Designing an antibody against an AbrB/MazE/SpoVT family protein

A surface rich in arginine, lysine and asparagine is awkward to bind. These side chains are comfortable in water, and a binder must make up for the hydration it strips from them. That is the problem posed by this site, mostly strands and loops, on an AbrB/MazE/SpoVT family DNA-binding domain-containing protein from Bacillaceae.

Target sequence: MTVYKRRIYNNGQIAVPKKLQKQLNFNAGDLLFIYILDKSIIIKANHDNKDLNQCYLSGNRISIPKEIRNILGITSDTPLIMGITDDKNGIFIKIEI

Starting antibody Fv: VH: QVQLQESGPGLVKPSETLSLTCTVSGFLDLKYYYHWVRQAPGKGLEWLGVILGPDDADYNTPFTSRLTISVDTSKNQFSLKLSSVTAADTAVYYCARNDKALLLHWGQGTLVTVSS VL: EIVLTQSPDFQSVTPKEKVTITCRASQSVDTPLHWYQQKPDQSPKLLIKHASTLVSGIPSRFSGSGSGTDFTLTINSLEAEDAATYYCQQNYNAPLTFGQGTKLEIK

In silico complex, binder last:
Amino acid sequence: MTVYKRRIYNNGQIAVPKKLQKQLNFNAGDLLFIYILDKSIIIKANHDNKDLNQCYLSGNRISIPKEIRNILGITSDTPLIMGITDDKNGIFIKIEI
Amino acid sequence: QVQLQESGPGLVKPSETLSLTCTVSGFLDLKYYYHWVRQAPGKGLEWLGVILGPDDADYNTPFTSRLTISVDTSKNQFSLKLSSVTAADTAVYYCARNDKALLLHWGQGTLVTVSS
Amino acid sequence: EIVLTQSPDFQSVTPKEKVTITCRASQSVDTPLHWYQQKPDQSPKLLIKHASTLVSGIPSRFSGSGSGTDFTLTINSLEAEDAATYYCQQNYNAPLTFGQGTKLEIK
Repeated sequence: MTVYKRRIYNNGQIAVPKKLQKQLNFNAGDLLFIYILDKSIIIKANHDNKDLNQCYLSGNRISIPKEIRNILGITSDTPLIMGITDDKNGIFIKIEI
Repeated sequence: QVQLQESGPGLVKPSETLSLTCTVSGFLDLKYYYHWVRQAPGKGLEWLGVILGPDDADYNTPFTSRLTISVDTSKNQFSLKLSSVTAADTAVYYCARNDKALLLHWGQGTLVTVSS
Repeated sequence: EIVLTQSPDFQSVTPKEKVTITCRASQSVDTPLHWYQQKPDQSPKLLIKHASTLVSGIPSRFSGSGSGTDFTLTINSLEAEDAATYYCQQNYNAPLTFGQGTKLEIK
């Protein structure tokens, strides 16, 4: 299972590897659900709860909502890892311990 | 101290793929970030993208679909492939290394002309 | 994307005079605004880092100032060798962006 090390940019954006976008069939301009689960950020194209926050895939970057960043204590100095969720339907992002 | 050198064909036909390699003197250390920047004749500098790690890069938005940047640590090289080129892609292409958030080390640049 | 707008685009300058080049950012950048010099047929050379810190080996006639959206590069006594194009650059956010450049020529 491949994980990618990264940090967010100062405006809250995070780059998504092209390889992950292809594996998950995410395309530029897509609207994705984004939420917290077990101290991780989860990003998926589909979700039953339509009231969840959503973000656009803008080119090869997504914006992590400030609310989520504040809850998890994430800044541009926070080391993160990114990968595919166990169900292979989304991206996880979490703080690297 | 570190030196970077661009190499690749100086002439590329329209619709084909532009391919360049940057060779890093000594050791390509992935604790640094490696960038591609270009400059069309008589124009300003345009950032193309950065290596974030193996199979991992970030790109300037207009290039997301056409540009691939990759690294081969065993050869101390990183590369650029730009597909479907037009005359607008004629430029001097620079590689650079980011030392502590600064583009301090630049290659000397290589001119790539897109022409029939 | 953060747009950097330089002024002037071009200036013809007499040696020994003071030259001021400005860079305006479309949104506030913290300190990661940098200045580069590019002479004809050469790669860019870093002059000033983090708005105001002179890079080692760069002549003291170069200085930088500013914060937020408005930044200035100053050459206090222009030398003939300073004829070049000057760029500001930010790496506060991706994409990294450069100003359009300011070309200085000697009268």

All structures and binding effects described here are computed, not measured. Residues are numbered sequentially along each chain.

The starting design, which serves as the first lead, relies mainly on two loops. In CDR-H2, heavy-chain D56 and D58 form salt bridges with target R6 and R61, respectively. In CDR-L3, light-chain Y92, N93 and A94 lie against the target loop from Y9 to N11.

Mutant 1. Heavy-chain D55K is predicted to weaken binding greatly. The original CDR-H2 aspartate only grazes target Y4, P17 and K19, and the mutant cannot be placed reliably. Reversing the charge beside target K19 may turn attraction into repulsion.

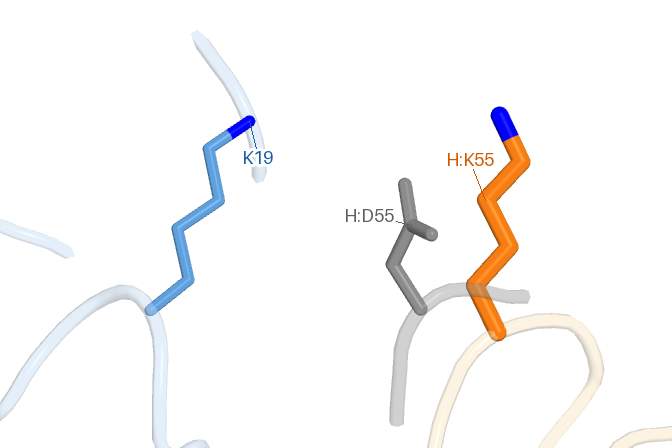
Heavy-chain D55K is shown with the old side chain in gray, the new one in orange and target K19 in blue. In every panel, a dashed line is a polar contact in that particular model; only those that persist from model to model count as bonds in the text.

Mutant 2. With light-chain N93M, the modelled interaction gets weaker. The asparagine hydrogen-bonds to the backbone of target N10 and N11 and rests against N11. A methionine side chain cannot donate those bonds, which may explain the loss, although its pose is uncertain.

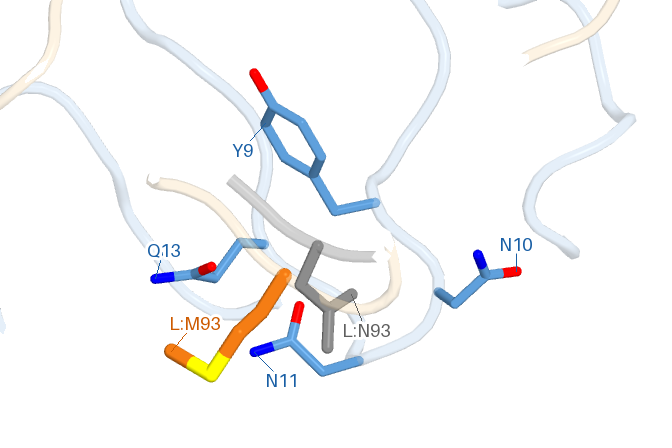
Light-chain N93M is shown with target Y9, N10, N11 and Q13.

Mutant 3. Heavy-chain Y59E is expected to reduce affinity. This CDR-H2 tyrosine lies against target K18 and makes a backbone hydrogen bond with target R61. The mutant has no dependable pose, but the result suggests that a ring beside the lysine is worth more here than an opposite charge.

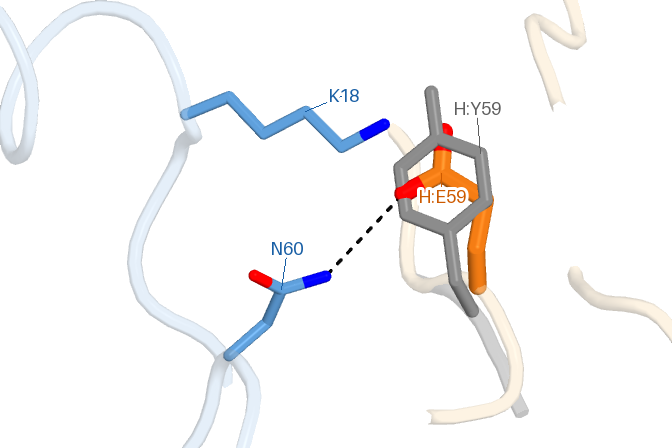
Heavy-chain Y59E is shown with target K18 and N60.

Mutant 4. Light-chain Y92A makes the modelled interaction weaker. Tyrosine meets target N10 through packing and a backbone hydrogen bond. Alanine's contacts are unresolved, but removing the ring probably costs packing surface or support for CDR-L3.

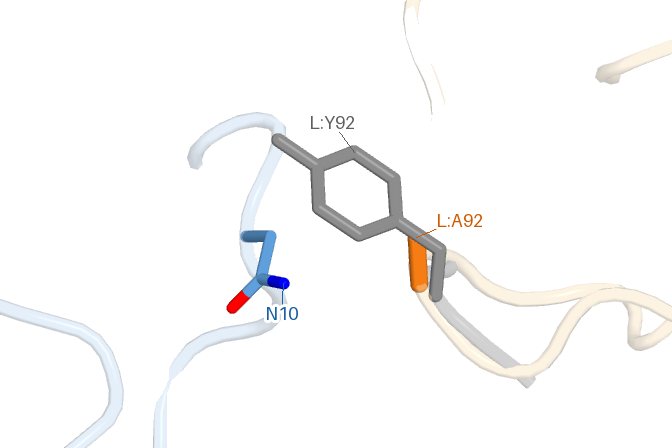
Light-chain Y92A is shown with target N10.

Mutant 5. Heavy-chain D55L is expected to reduce affinity sharply. Again no reliable pose emerges, and the aspartate's faint contacts with target Y4, P17 and K19 hardly explain so large an effect. Since neutral leucine and positive lysine both fare badly, the likely common cause is loss of the aspartate itself, whether for its charge or its influence on loop shape.

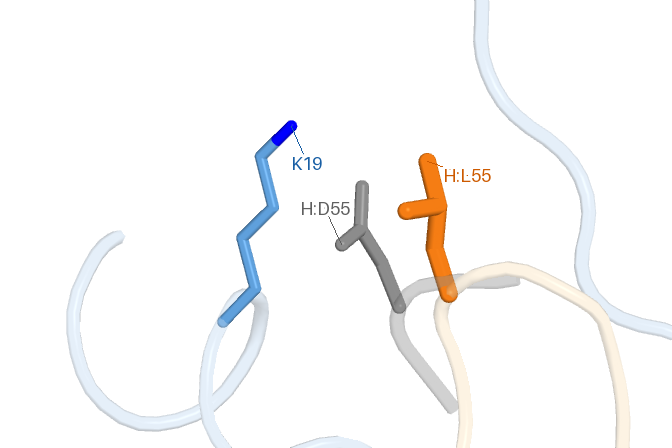
Heavy-chain D55L is shown with target K19.

Mutant 6. Light-chain N93G is predicted to strengthen binding, and this mutant becomes the current lead. Glycine gives up the asparagine's hydrogen bonds and merely brushes target Y9, N11 and Q13. However, neighbouring light-chain Y92 now makes backbone-to-backbone hydrogen bonds with both target N10 and N11, and gains packing against N11. A small, flexible residue seems to let the two main chains fit together better.

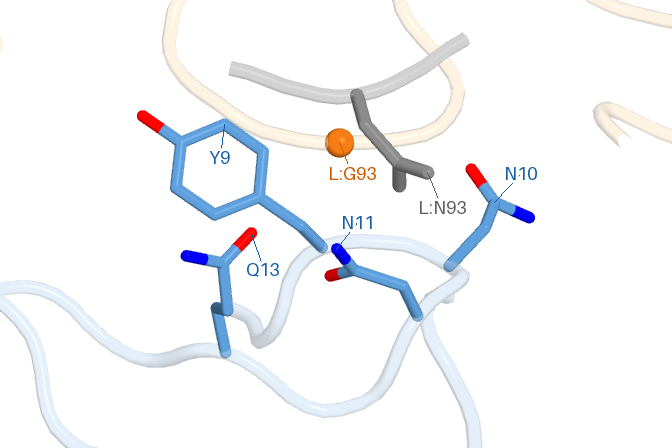
Light-chain N93G is shown with target Y9, N10, N11 and Q13.

Mutant 7. With light-chain P32D, the modelled interaction gets stronger, and the substitution is kept. The CDR-L1 proline scarcely reaches target N10, whereas aspartate hydrogen-bonds to it. A carboxylate is a good acceptor for an asparagine amide, which plausibly outweighs the loss of packing between heavy-chain D58 and target R61.

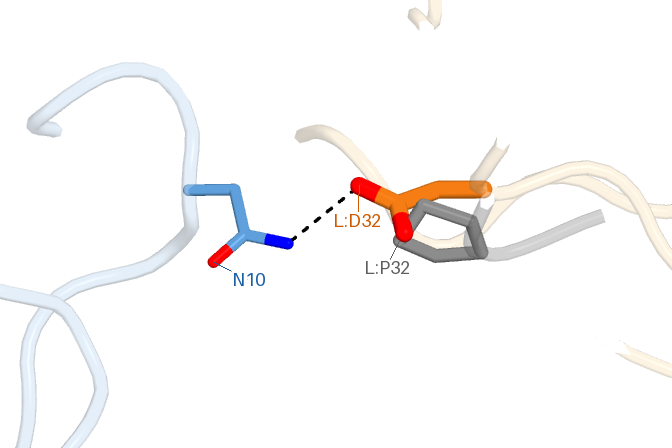
Light-chain P32D is shown with target N10.

Mutant 8. Heavy-chain D56W/Y59D is predicted to weaken binding severely. Tryptophan spreads over target Y4, R6, A15, V16 and P17 but forfeits the salt bridge to R6. The new aspartate trades tyrosine's packing for a salt bridge with target K18 and a hydrogen bond to target N60, while light-chain A94 loses its backbone hydrogen bond to target Q13. The added contacts apparently fail to repay the losses, though neither substitution can be blamed separately.

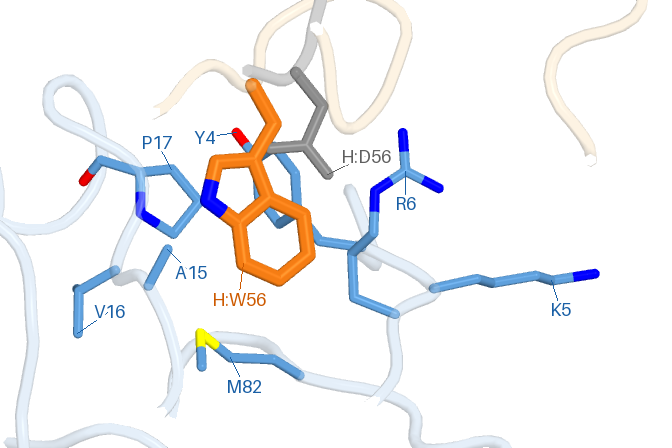
Heavy-chain D56W is shown with target residues including Y4, R6, A15, V16 and P17.

Mutant 9. For heavy-chain Y59W/light-chain P95A, the modelled interaction gets much weaker. Tryptophan keeps the tyrosine's contacts and adds packing against target N60, and light-chain position 95 only skims target R61 before and after. Heavy-chain T61 gains a hydrogen bond to target R61, while light-chain A94 again loses its bond to target Q13. These contacts do not readily explain the drop; a bulkier ring or a looser CDR-L3 could contribute.

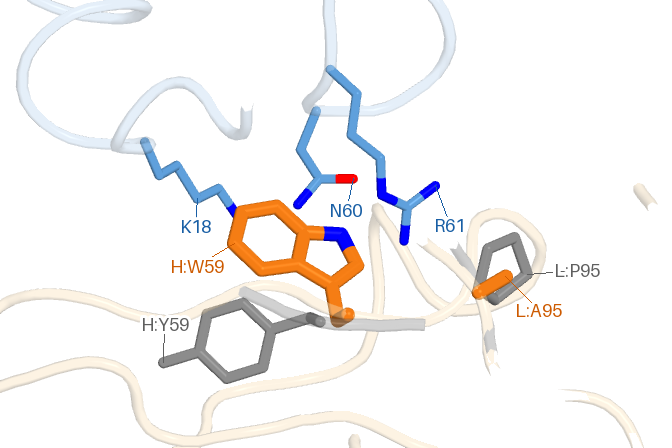
Heavy-chain Y59W/light-chain P95A is shown with target K18, N60 and R61.

Mutant 10. Heavy-chain A101R/light-chain L96I is expected to enhance affinity, and both substitutions enter the current lead. In CDR-H3, alanine has no stable target contact, but arginine reaches target D77 to form a salt bridge. Isoleucine, like leucine, only grazes target Y9, and heavy-chain D58 loses its hydrogen bond to that tyrosine. The bridge is the most visible gain, but a paired change cannot establish it as the cause.

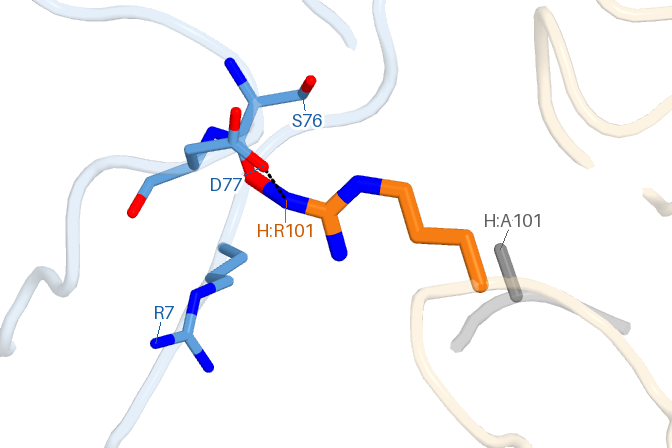
Heavy-chain A101R is shown with target R7, S76 and D77.

Mutant 11. Light-chain Y92F leaves predicted binding about the same, so tyrosine stays. Phenylalanine preserves the packing and main-chain hydrogen bonds with target N10 and N11. Read alongside the alanine mutant, this suggests that the ring matters and the hydroxyl is dispensable.

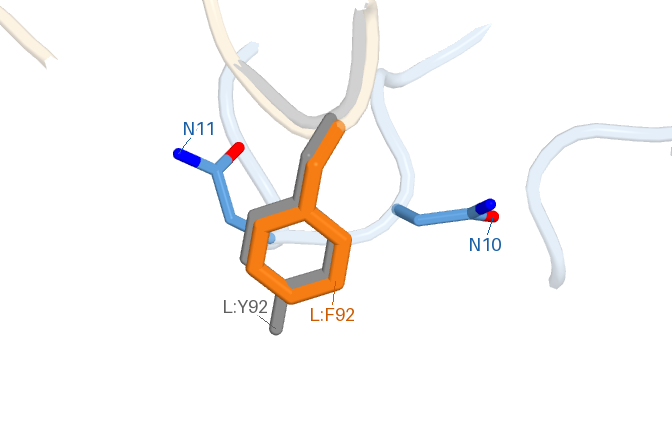
Light-chain Y92F is shown with target N10 and N11.

Mutant 12. Heavy-chain D56N/light-chain Y92S is expected to reduce affinity greatly. It removes both the charge that pairs with target R6 and the ring at the contact with target N10 and N11. Either loss could matter, but the pose is unreliable and the two effects cannot be separated.

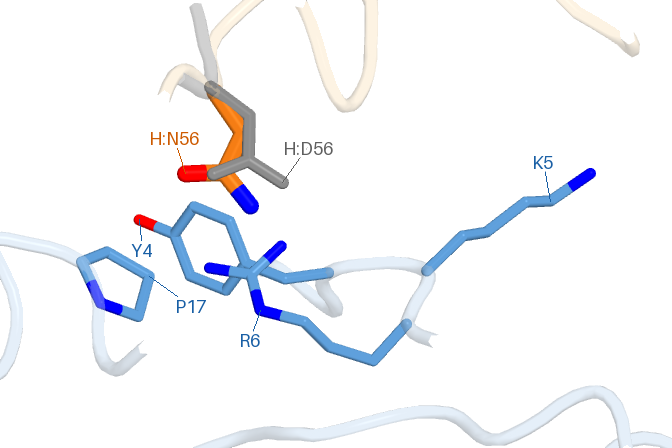
Heavy-chain D56N is laid onto the earlier design's pose, with target Y4, K5, R6 and P17.

Mutant 13. With light-chain N91D, the modelled interaction is essentially unchanged, and the current lead stands. Either side chain makes only glancing contact with target Y9 from CDR-L3. Extra negative charge seems to bring little without a partner in reach.

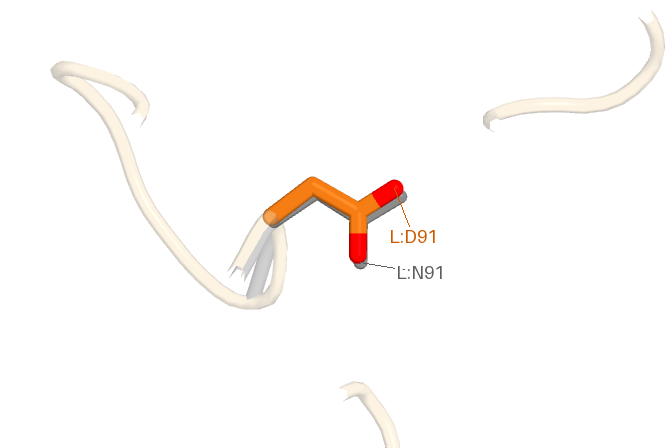
Light-chain N91D is shown with no target residue close enough to be drawn.

Mutant 14. Heavy-chain R101N has little effect on expected affinity, so arginine is retained. The salt bridge to target D77 gives way to faint contact with target S76 and D77, and heavy-chain T64 loses a hydrogen bond to target N60. The bridge therefore appears to contribute little, which cautions against crediting it for mutant 10.

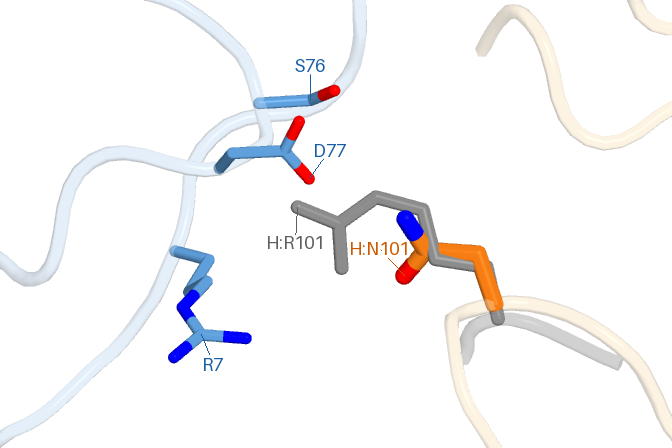
Heavy-chain R101N is shown with target R7, S76 and D77.

Mutant 15. Heavy-chain N98E is predicted to strengthen binding and joins the current lead. The CDR-H3 asparagine has no lasting target contact, whereas the longer, charged glutamate forms a salt bridge with target R7. Heavy-chain Y33 and L52 also come to rest against that arginine, although heavy-chain T64 loses its bond to target N60. Pairing the charge may hold the arginine where these side chains can pack around it.

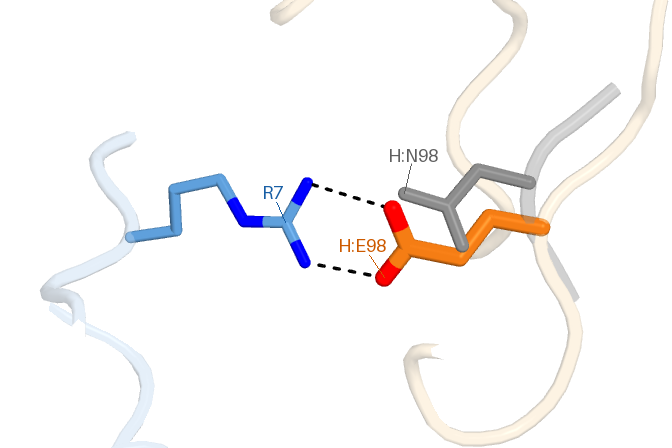
Heavy-chain N98E is shown with target R7.

Mutant 16. Light-chain G93R weakens the modelled interaction and is not kept. Arginine packs against target N11, which glycine only brushes, so direct contacts do not explain the loss. With asparagine and methionine also ranking below glycine, this position probably benefits from backbone freedom or minimal bulk.

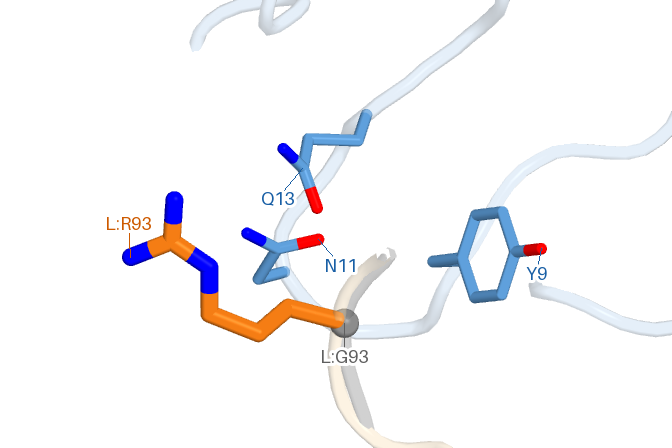
Light-chain G93R is shown with target Y9, N11 and Q13.

Mutant 17. Heavy-chain Y33A is expected to reduce affinity, leaving the current lead unchanged. The CDR-H1 tyrosine lies against target R7, which alanine hardly reaches. Heavy-chain D56 gains contacts with target K5, and heavy-chain A57 a backbone hydrogen bond to target R6, but these apparently do not replace the ring's packing.

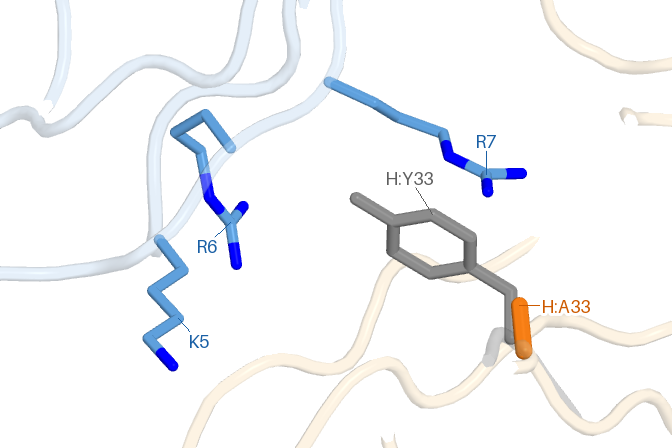
Heavy-chain Y33A is shown with target K5, R6 and R7.

The best design overall is mutant 15, which carries heavy-chain N98E/A101R and light-chain P32D/N93G/L96I. It is predicted to bind far more strongly than the start, and its interface is modelled with confidence. Here heavy-chain R101 packs against target S76 and hydrogen-bonds to its backbone, while sitting near the like charge of target R7.

Final sequence: VH: QVQLQESGPGLVKPSETLSLTCTVSGFLDLKYYYHWVRQAPGKGLEWLGVILGPDDADYNTPFTSRLTISVDTSKNQFSLKLSSVTAADTAVYYCAREDKRLLLHWGQGTLVTVSS VL: EIVLTQSPDFQSVTPKEKVTITCRASQSVDTDLHWYQQKPDQSPKLLIKHASTLVSGIPSRFSGSGSGTDFTLTINSLEAEDAATYYCQQNYGAPITFGQGTKLEIK

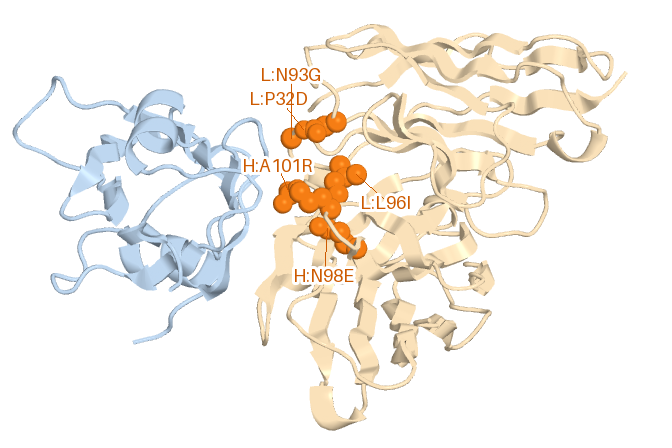
The whole final complex is shown with the target in pale blue, the binder in pale orange and side chains that differ from the start as orange spheres.

Against this target, the predictions favor carboxylates placed to meet particular arginines: heavy-chain D56, D58 and E98 for target R6, R61 and R7, respectively, with heavy-chain Y33 and L52 packing around the last. They also favor keeping aspartate at heavy-chain 55 and tyrosine at heavy-chain 59. The target's asparagine loop is best served by a hydrogen-bonding aspartate at light-chain 32, an aromatic ring at light-chain 92 and glycine at light-chain 93, with light-chain A94 resting on target Y9 and R61. Heavy-chain 101 and light-chain 91 tolerate the polar alternatives tried. The predictions argue against removing the CDR-H2 acids, trimming the interface rings, or adding bulk at light-chain 93, even when such changes create new contacts.